# Tuning a nanobody against a DRTGG domain

The target is a DRTGG domain-containing protein from Erysipelotrichaceae, possibly a single domain of it.

Target sequence: MKLKQLLQLIDGTALTPYDENQEFNYVFASDLMSDVLALVQKDSDQTVLVTGLCNAQSLRTADMLDIGTVLYVRDKHVSDEDLQLAESMGLTLLATRCTMYETCGLLYGHGLKPVEKA

The binder is a nanobody of 118 residues, starting as: QVQLVESGGGLVQAGGSLRLSCAASGSSISLYKVGWYRQAPGKQRDFLAVIDREGYPMYADSVKGRFTISRDNAKNTAYLQMNSLKVEDTAVYYCAAGKRLFLGEPYWGQGTQVTVSS

Predicted structure:
């Protein structure tokens, strides 16, 4: 799925510069960053991290794992400090007003897969 | 382009401590994220900890609070301080370095044996 299609599907916005043609095959959704660290150790460049944890911890976790794209659910506000941090890491930040379950349902229903075991 | 050598392993009693070193040569360790892993006989290699280029550490839940990853770029070395050791910590310990540690094929050390006796 291309990022342009993903944004249209979830009625989302990009909070950072983005590549419309960036492709994704996987989603990992969690508010617990220790689970993200443990479970997203393969194909992270093709994975969207879906989270309600809108702070530096989710950004640092994504950067550590080379997850290039973070999608914040429920219209979370990203501080100017966190936008600067994301920019320095080269992360793409997206937002949606959809809830976690609604977002996951839309993405799963349109062909994005759960992450594979490492 | 970088070669890694682990040291500091050995035999220790349960409840004891060891400090492992990961000495880099051929390139500056400052270019890389550094991770520590372990492998017990007949088991899969386990992720333990990672530290980014700026020194931000992350830990697997199994070792959080007991293990501390650090780096000293001036000495071209990373460390794993292991406290409150348990028999279950018995394994060969490996360091790994990579710009994209989890996506690429990182550079691996040869390993150092840690044996924890009761």
């Amino acid at each position: 799925m291309k990022l342009k299609q993903l944004l249209q599907l979830i009625d989302g916005t990009a909070l950072t510069p983005y590549d419309e043609n960036q492709e994704f095959n996987y989603v990992f959704a969690s508010d617990l960053m220790s689970d993200v660290l443990a479970l997203v150790q393969k194909d992270s460049d093709q994975t969207v991290l879906v989270t309600g944890l809108c702070n530096a911890q989710s950004l640092r976790t994504a950067d550590m794992l080379d997850i290039g794209t973070v999608l914040y659910v429920r219209d979370k506000h990203v501080s100017d400090e966190d936008l600067q941090l994301a920019e320095s890491m080269g992360l793409t930040l997206l937002a949606t007003r959809c809830t976690m379950y609604e977002t996951c349902g839309l993405l799963y229903g349109h062909g994005l897969k759960p992450v594979e075991k490492a | 382009q970088v070669q890694l050598v682990e040291s500091g392993g050995g035999l220790v009693q349960a409840g004891g401590s060891l400090r492992l070193s990961c000495a880099a040569s051929g390139s500056s360790i400052s270019l890389y994220k550094v991770g520590w892993y372990r492998q017990a006989p007949g088991k899969q290699r386990d992720f333990l900890a990672v530290i980014d280029r700026e020194g931000y550490p992350m830990y697997a839940d199994s070792v959080k609070g007991r293990f501390t990853i650090s780096r000293d770029n001036a000495k071209n070395t990373a460390y794993l301080q292991m406290n409150s050791l348990k028999v279950e910590d018995t394994a060969v310990y490996y360091c790994a370095a990579g710009k994209r540690l989890f996506l690429g094929e990182p550079y691996w050390g040869q390993g150092t044996q840690v044996t924890v006796s009761s």

The target site combines hydrophobic helix residues (L37, M64, L65), their polar neighbors (R60, T61, D63) and largely acidic loops (Q41, D43, S44, D45, D66). Numbering is sequential along each chain and follows no antibody scheme. All structures and binding effects here are computed, and none is an experimental finding.

## Candidate 1

Binder Y56, in CDR2, rests against target R60. What does Y56N do?

Prediction: Computed binding goes down. N56 only grazes target M64, and binder R100 loses its salt bridge to target D45, although CDR3 gains backbone hydrogen bonds. Asparagine is probably too small to replace the ring's packing.

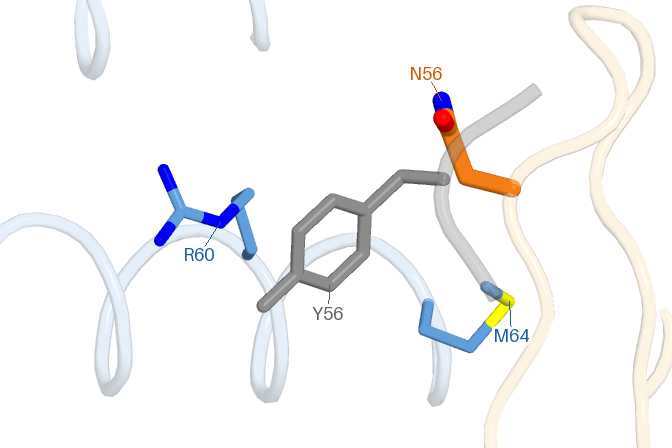
Y56N near target R60 and M64, with the old side chain gray, the new one orange and target residues blue. Each close-up shows one of several predicted models, with close polar atoms joined by dashes; the description keeps to bonds found in a majority of the models.

## Candidate 2

Binder P57 in CDR2 has no steady contact, while L103 in CDR3 touches target D43, S44, D45 and D66. How do P57A and L103Y fare together?

Prediction: The pair outperforms the start in silico and becomes the running best. A57 remains out of contact, and Y103 touches the three aspartates. Binder Y37 gains a hydrogen bond to target Q41, and the CDR3 backbone gains bonds to target D43 and D66. The loop may sit better, but neither mutation can be credited alone.

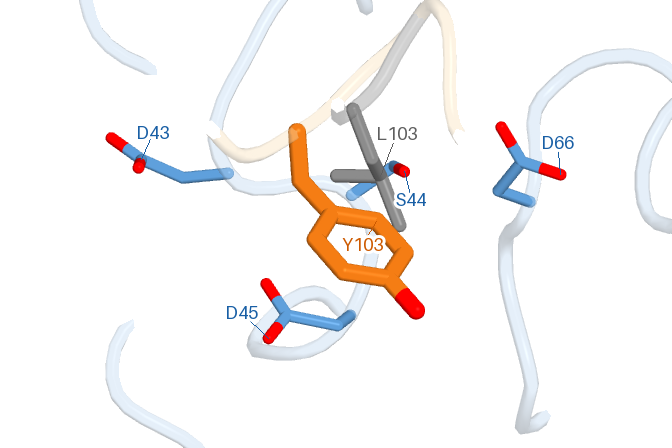
L103Y with target D43, S44, D45 and D66.

## Candidate 3

Binder Y103 now lies against target D43, D45 and D66. What follows from Y103R?

Prediction: Computed binding falls sharply. R103 touches target D45 and D66 and hydrogen-bonds to the D66 backbone, but leaves D43 and forms no salt bridge. Nearby acids apparently do not guarantee a useful charge pair.

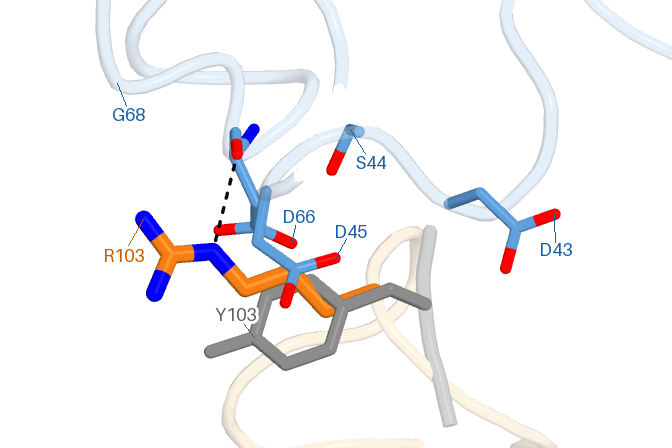
Y103R with target D43, S44, D45, D66 and G68.

## Candidate 4

Binder M58 in CDR2 contacts target L37, R60, T61 and M64, while F102 in CDR3 meets target Q41, M64 and L65. What about M58Q with F102Y?

Prediction: The pair is predicted to be strongly deleterious. Q58 hydrogen-bonds to target T61 and the R60 backbone but leaves M64. Y102 keeps the ring's contacts, while binder Y37 loses its bond to target Q41. Added polarity may suit this hydrophobic patch poorly.

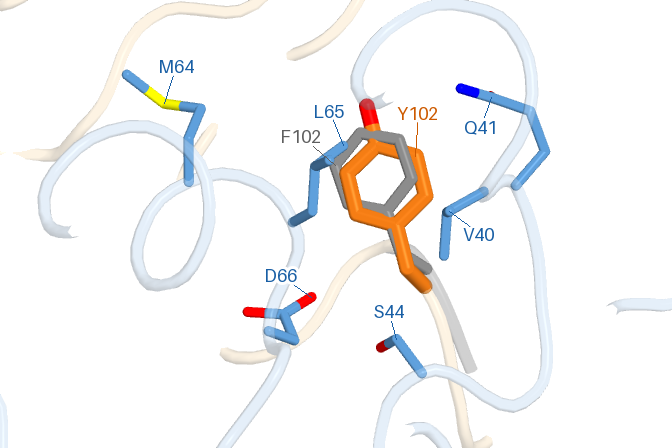
F102Y with target V40, Q41, S44, M64, L65 and D66.

## Candidate 5

Binder M58 reaches from target L37 to R60, T61 and M64, and Y103 covers the target's loop aspartates. How does M58L with Y103G compare?

Prediction: The combination is predicted to be neutral and is not kept. L58 retains only target L37 and M64, while the G103 backbone hydrogen-bonds to target S44. Both effects could be small, or they could cancel.

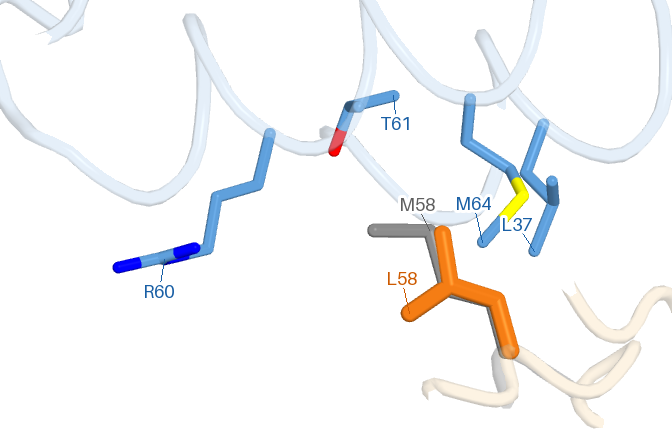
M58L with target L37, R60, T61 and M64.

## Candidate 6

Binder M58 and F102 both press against target M64. What happens with M58P and F102I?

Prediction: This candidate underperforms badly in silico, and no reliable bound arrangement emerges. Proline may distort the backbone and isoleucine lacks the flat ring, but their effects cannot be separated.

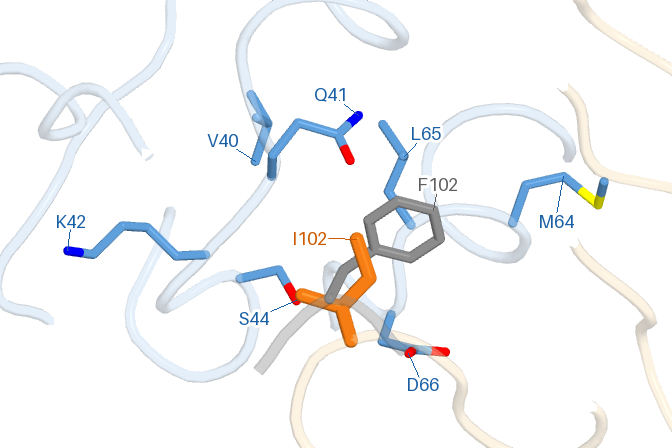
F102I with target residues including Q41, M64 and L65.

## Candidate 7

Binder D52 in CDR2 touches target M64, whereas P106 in CDR3 has no lasting contact. What do D52N and P106I do?

Prediction: They are predicted to impair binding. N52 still touches target M64 and I106 finds no steady partner, so the contacts do not explain the decline.

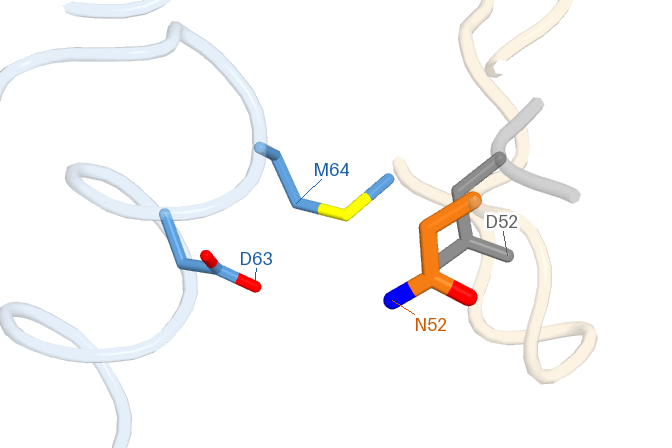
D52N with target D63 and M64.

## Candidate 8

Binder V50 in CDR2 sits against target M64. What is the effect of V50F?

Prediction: Computed binding drops steeply, and the nanobody cannot be placed with confidence. The space beside target M64 probably accommodates valine but not a bulky ring.

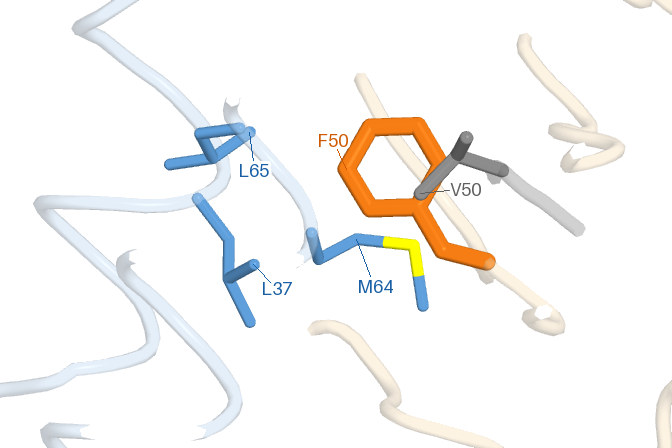
V50F with target L37, M64 and L65.

## Candidate 9

Binder D52 contacts target M64, and Y59, also in CDR2, just brushes target L37. How do D52L and Y59W fare?

Prediction: They are predicted to impair binding severely. The complex is too uncertain to assign contacts, and either the loss of a polar group or the larger ring could be responsible.

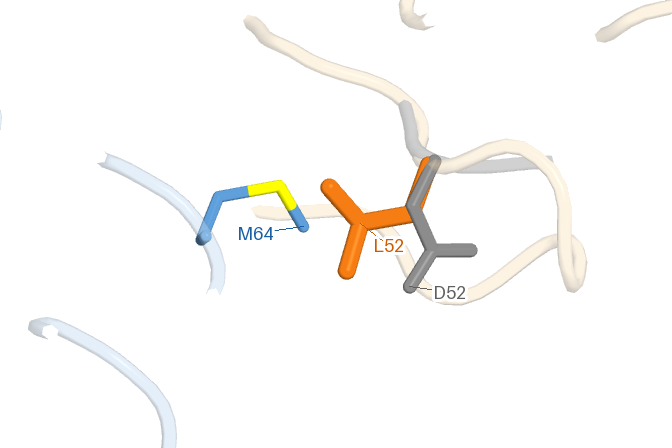
D52L near target M64, with the variant laid onto the earlier design's pose.

## Candidate 10

Binder K33 in CDR1 forms a salt bridge with target D66, touches M64 and hydrogen-bonds to the D63 and M64 backbone. Binder Y59 skims target L37. What comes of K33Q with Y59W?

Prediction: Computed binding goes far down, with no dependable placement. Glutamine cannot supply the salt bridge, a plausible cause, although Y59W is common to this candidate and the previous one.

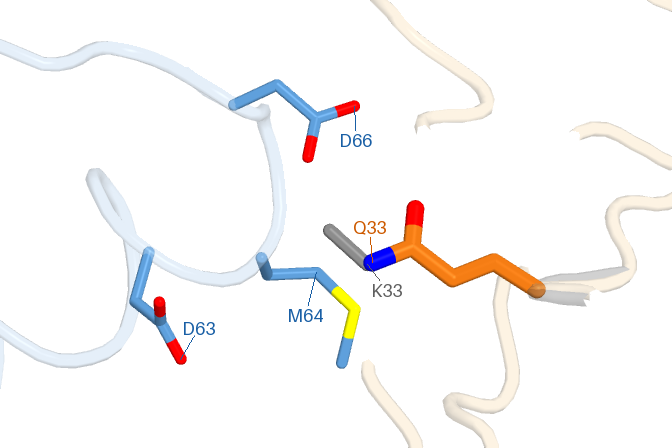
K33Q near target D63, M64 and D66, with the variant laid onto the earlier design's pose.

## Candidate 11

Binder M58 spans target L37, R60, T61 and M64. What does M58I do alone?

Prediction: It is predicted to be highly deleterious. I58 keeps only target L37 and M64. Despite some new contacts elsewhere, binder F47 leaves target L37 and binder Y37 loses its bond to target Q41. Methionine's unbranched reach seems to matter beyond its hydrophobicity.

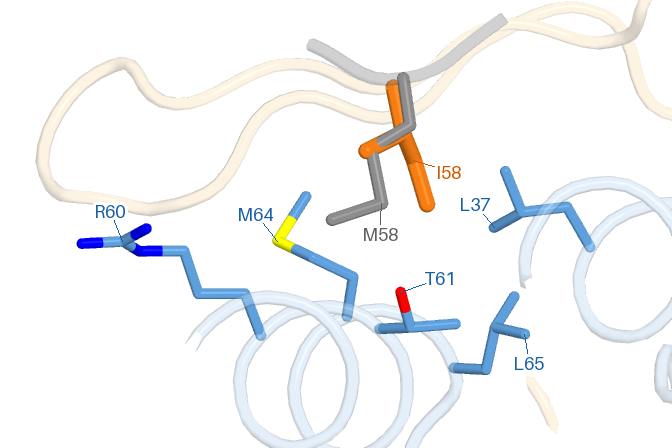
M58I with target L37, R60, T61, M64 and L65.

## Candidate 12

Binder K33 pairs with target D66, and M58 lies on the patch around target M64. What results from K33D with M58D?

Prediction: The candidate greatly underperforms the running best in silico. The nanobody docks differently, and neither aspartate holds a steady contact. Repulsion from the acidic site and lost hydrophobic packing may both contribute.

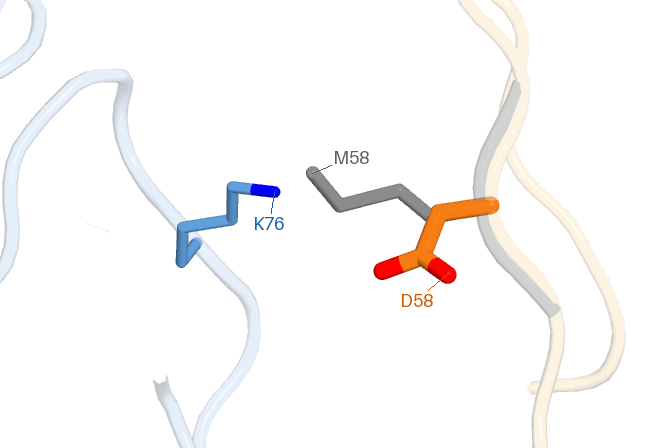
M58D and target K76, with the old binder laid onto the new pose.

## Candidate 13

Binder D52 touches target M64, and Y103 touches target D43, D45 and D66. How do D52R and Y103F compare?

Prediction: Computed binding is much lower. R52 adds a salt bridge to target D63 and F103 keeps the ring's contacts, but binder Y37 loses its bond to target Q41. These changes hardly explain so large a drop.

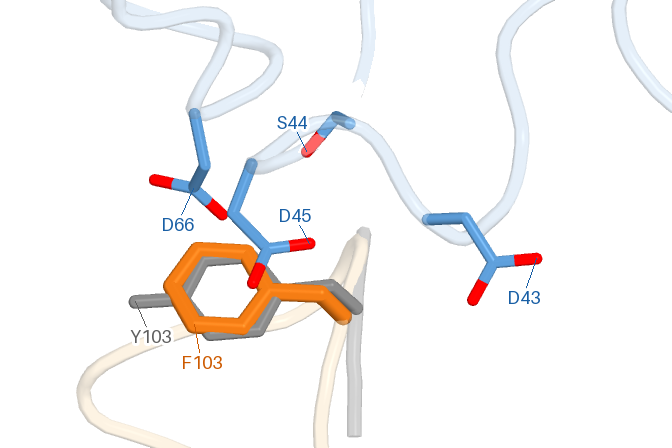
Y103F with target D43, S44, D45 and D66.

## Candidate 14

Binder Y103 rests on target D43, D45 and D66. What does Y103G do by itself?

Prediction: It is predicted to improve binding and joins P57A in the running best. The ring's contacts give way to a backbone hydrogen bond with target S44, perhaps because glycine lets the loop settle closer. This also suggests that M58L offset a gain in candidate 5.

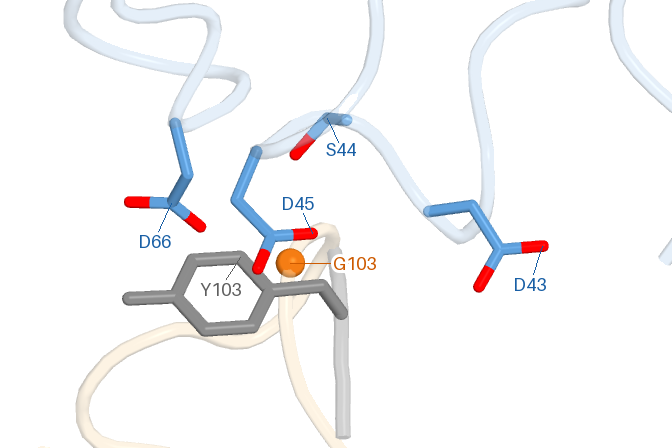
Y103G with target D43, S44, D45 and D66.

## Candidate 15

Binder F102 nestles against target Q41, M64 and L65, and its backbone bonds to target D43, S44 and D66. What follows from F102V?

Prediction: Computed binding goes down. V102 touches target Q41, K42, S44 and L65, but loses M64 and the bonds to D43 and S44. Binder K33 and Y37 also lose hydrogen bonding. The ring probably helps position the loop as well as covering target M64.

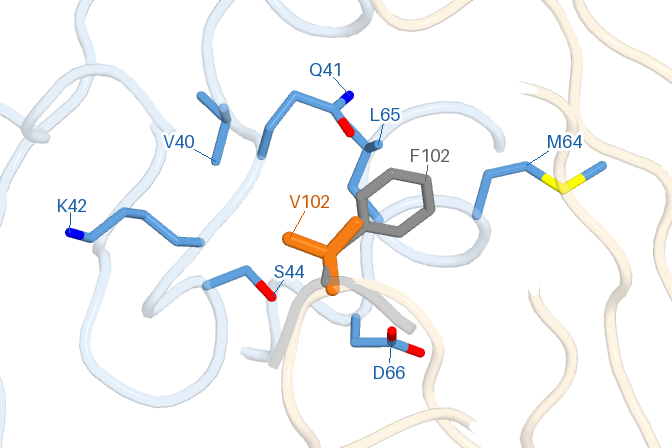
F102V with target residues including Q41, K42, S44, M64 and L65.

## Candidate 16

Binder K33 bridges to target D66, and F102 covers target Q41, M64 and L65. What about K33T with F102R?

Prediction: The pair underperforms by a wide margin in silico. The nanobody shifts, with T33 touching only target M64 and R102 hydrogen-bonding to target T92 and the G68 backbone. Losing the salt bridge and ring together likely unseats it.

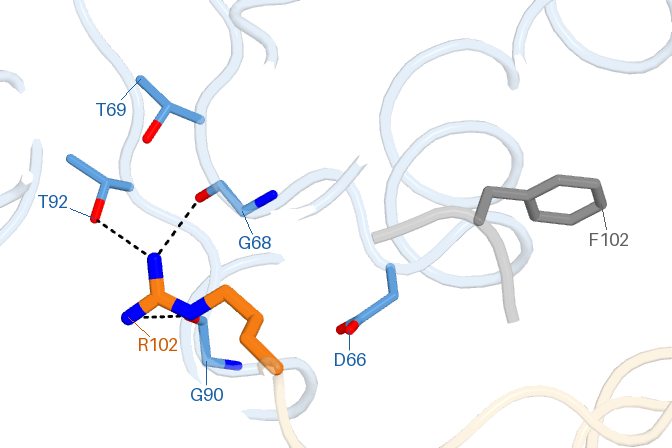
F102R with target D66, G68, T69, G90 and T92, the old binder laid onto the new pose.

## Candidate 17

Binder R100 in CDR3 makes only glancing contact with target D45 and D66. What does R100Y change?

Prediction: Computed binding is about the same, and the running best stands. Y100 leans on target D66, apparently adding little.

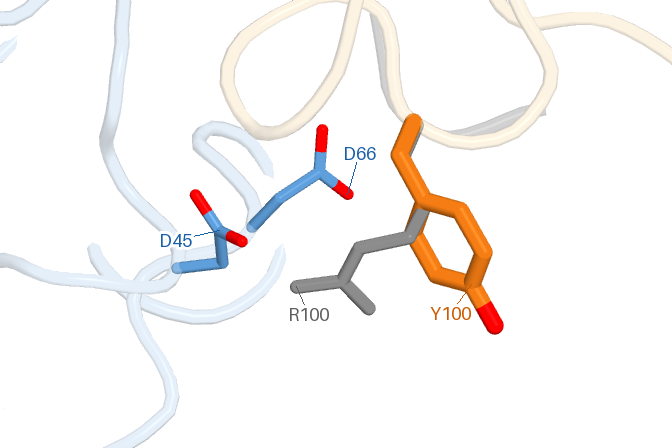
R100Y with target D45 and D66.

## What this target wants

The overall best is candidate 14, which carries P57A and L103G relative to the start and far outperforms it in silico.

Final sequence: QVQLVESGGGLVQAGGSLRLSCAASGSSISLYKVGWYRQAPGKQRDFLAVIDREGYAMYADSVKGRFTISRDNAKNTAYLQMNSLKVEDTAVYYCAAGKRLFGGEPYWGQGTQVTVSS

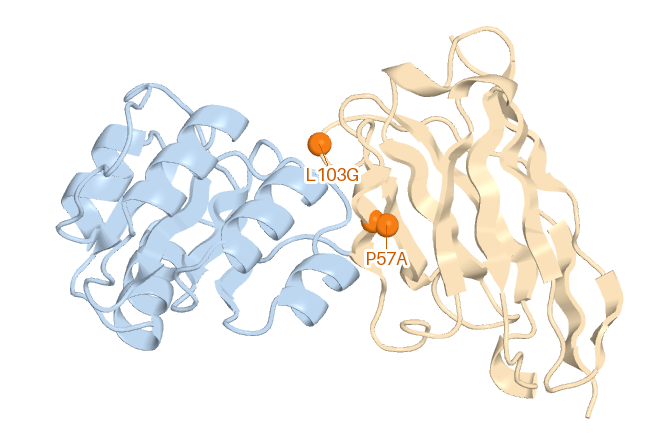
The final complex, with the target pale blue, the binder pale orange and side chains that differ from the start as orange spheres.

The predictions favor closely fitted hydrophobic side chains around target M64: a compact valine at binder position 50, a flexible methionine at 58 and a phenylalanine at 102. They also appear to favor lysine at 33, paired with target D66, although it is never mutated alone. Along the target's acidic loops they favor hydrogen bonds from the backbone of binder residues 101 to 103, with glycine at 103. Binder framework residues Y37 and F47 add contacts with target Q41 and L37.

The predictions argue against a bulky ring at binder position 50, branched replacements at 58, valine at 102 and arginine at 103. Mutations at 52 and 59 appear only in pairs that underperform in silico, so their individual costs remain unknown.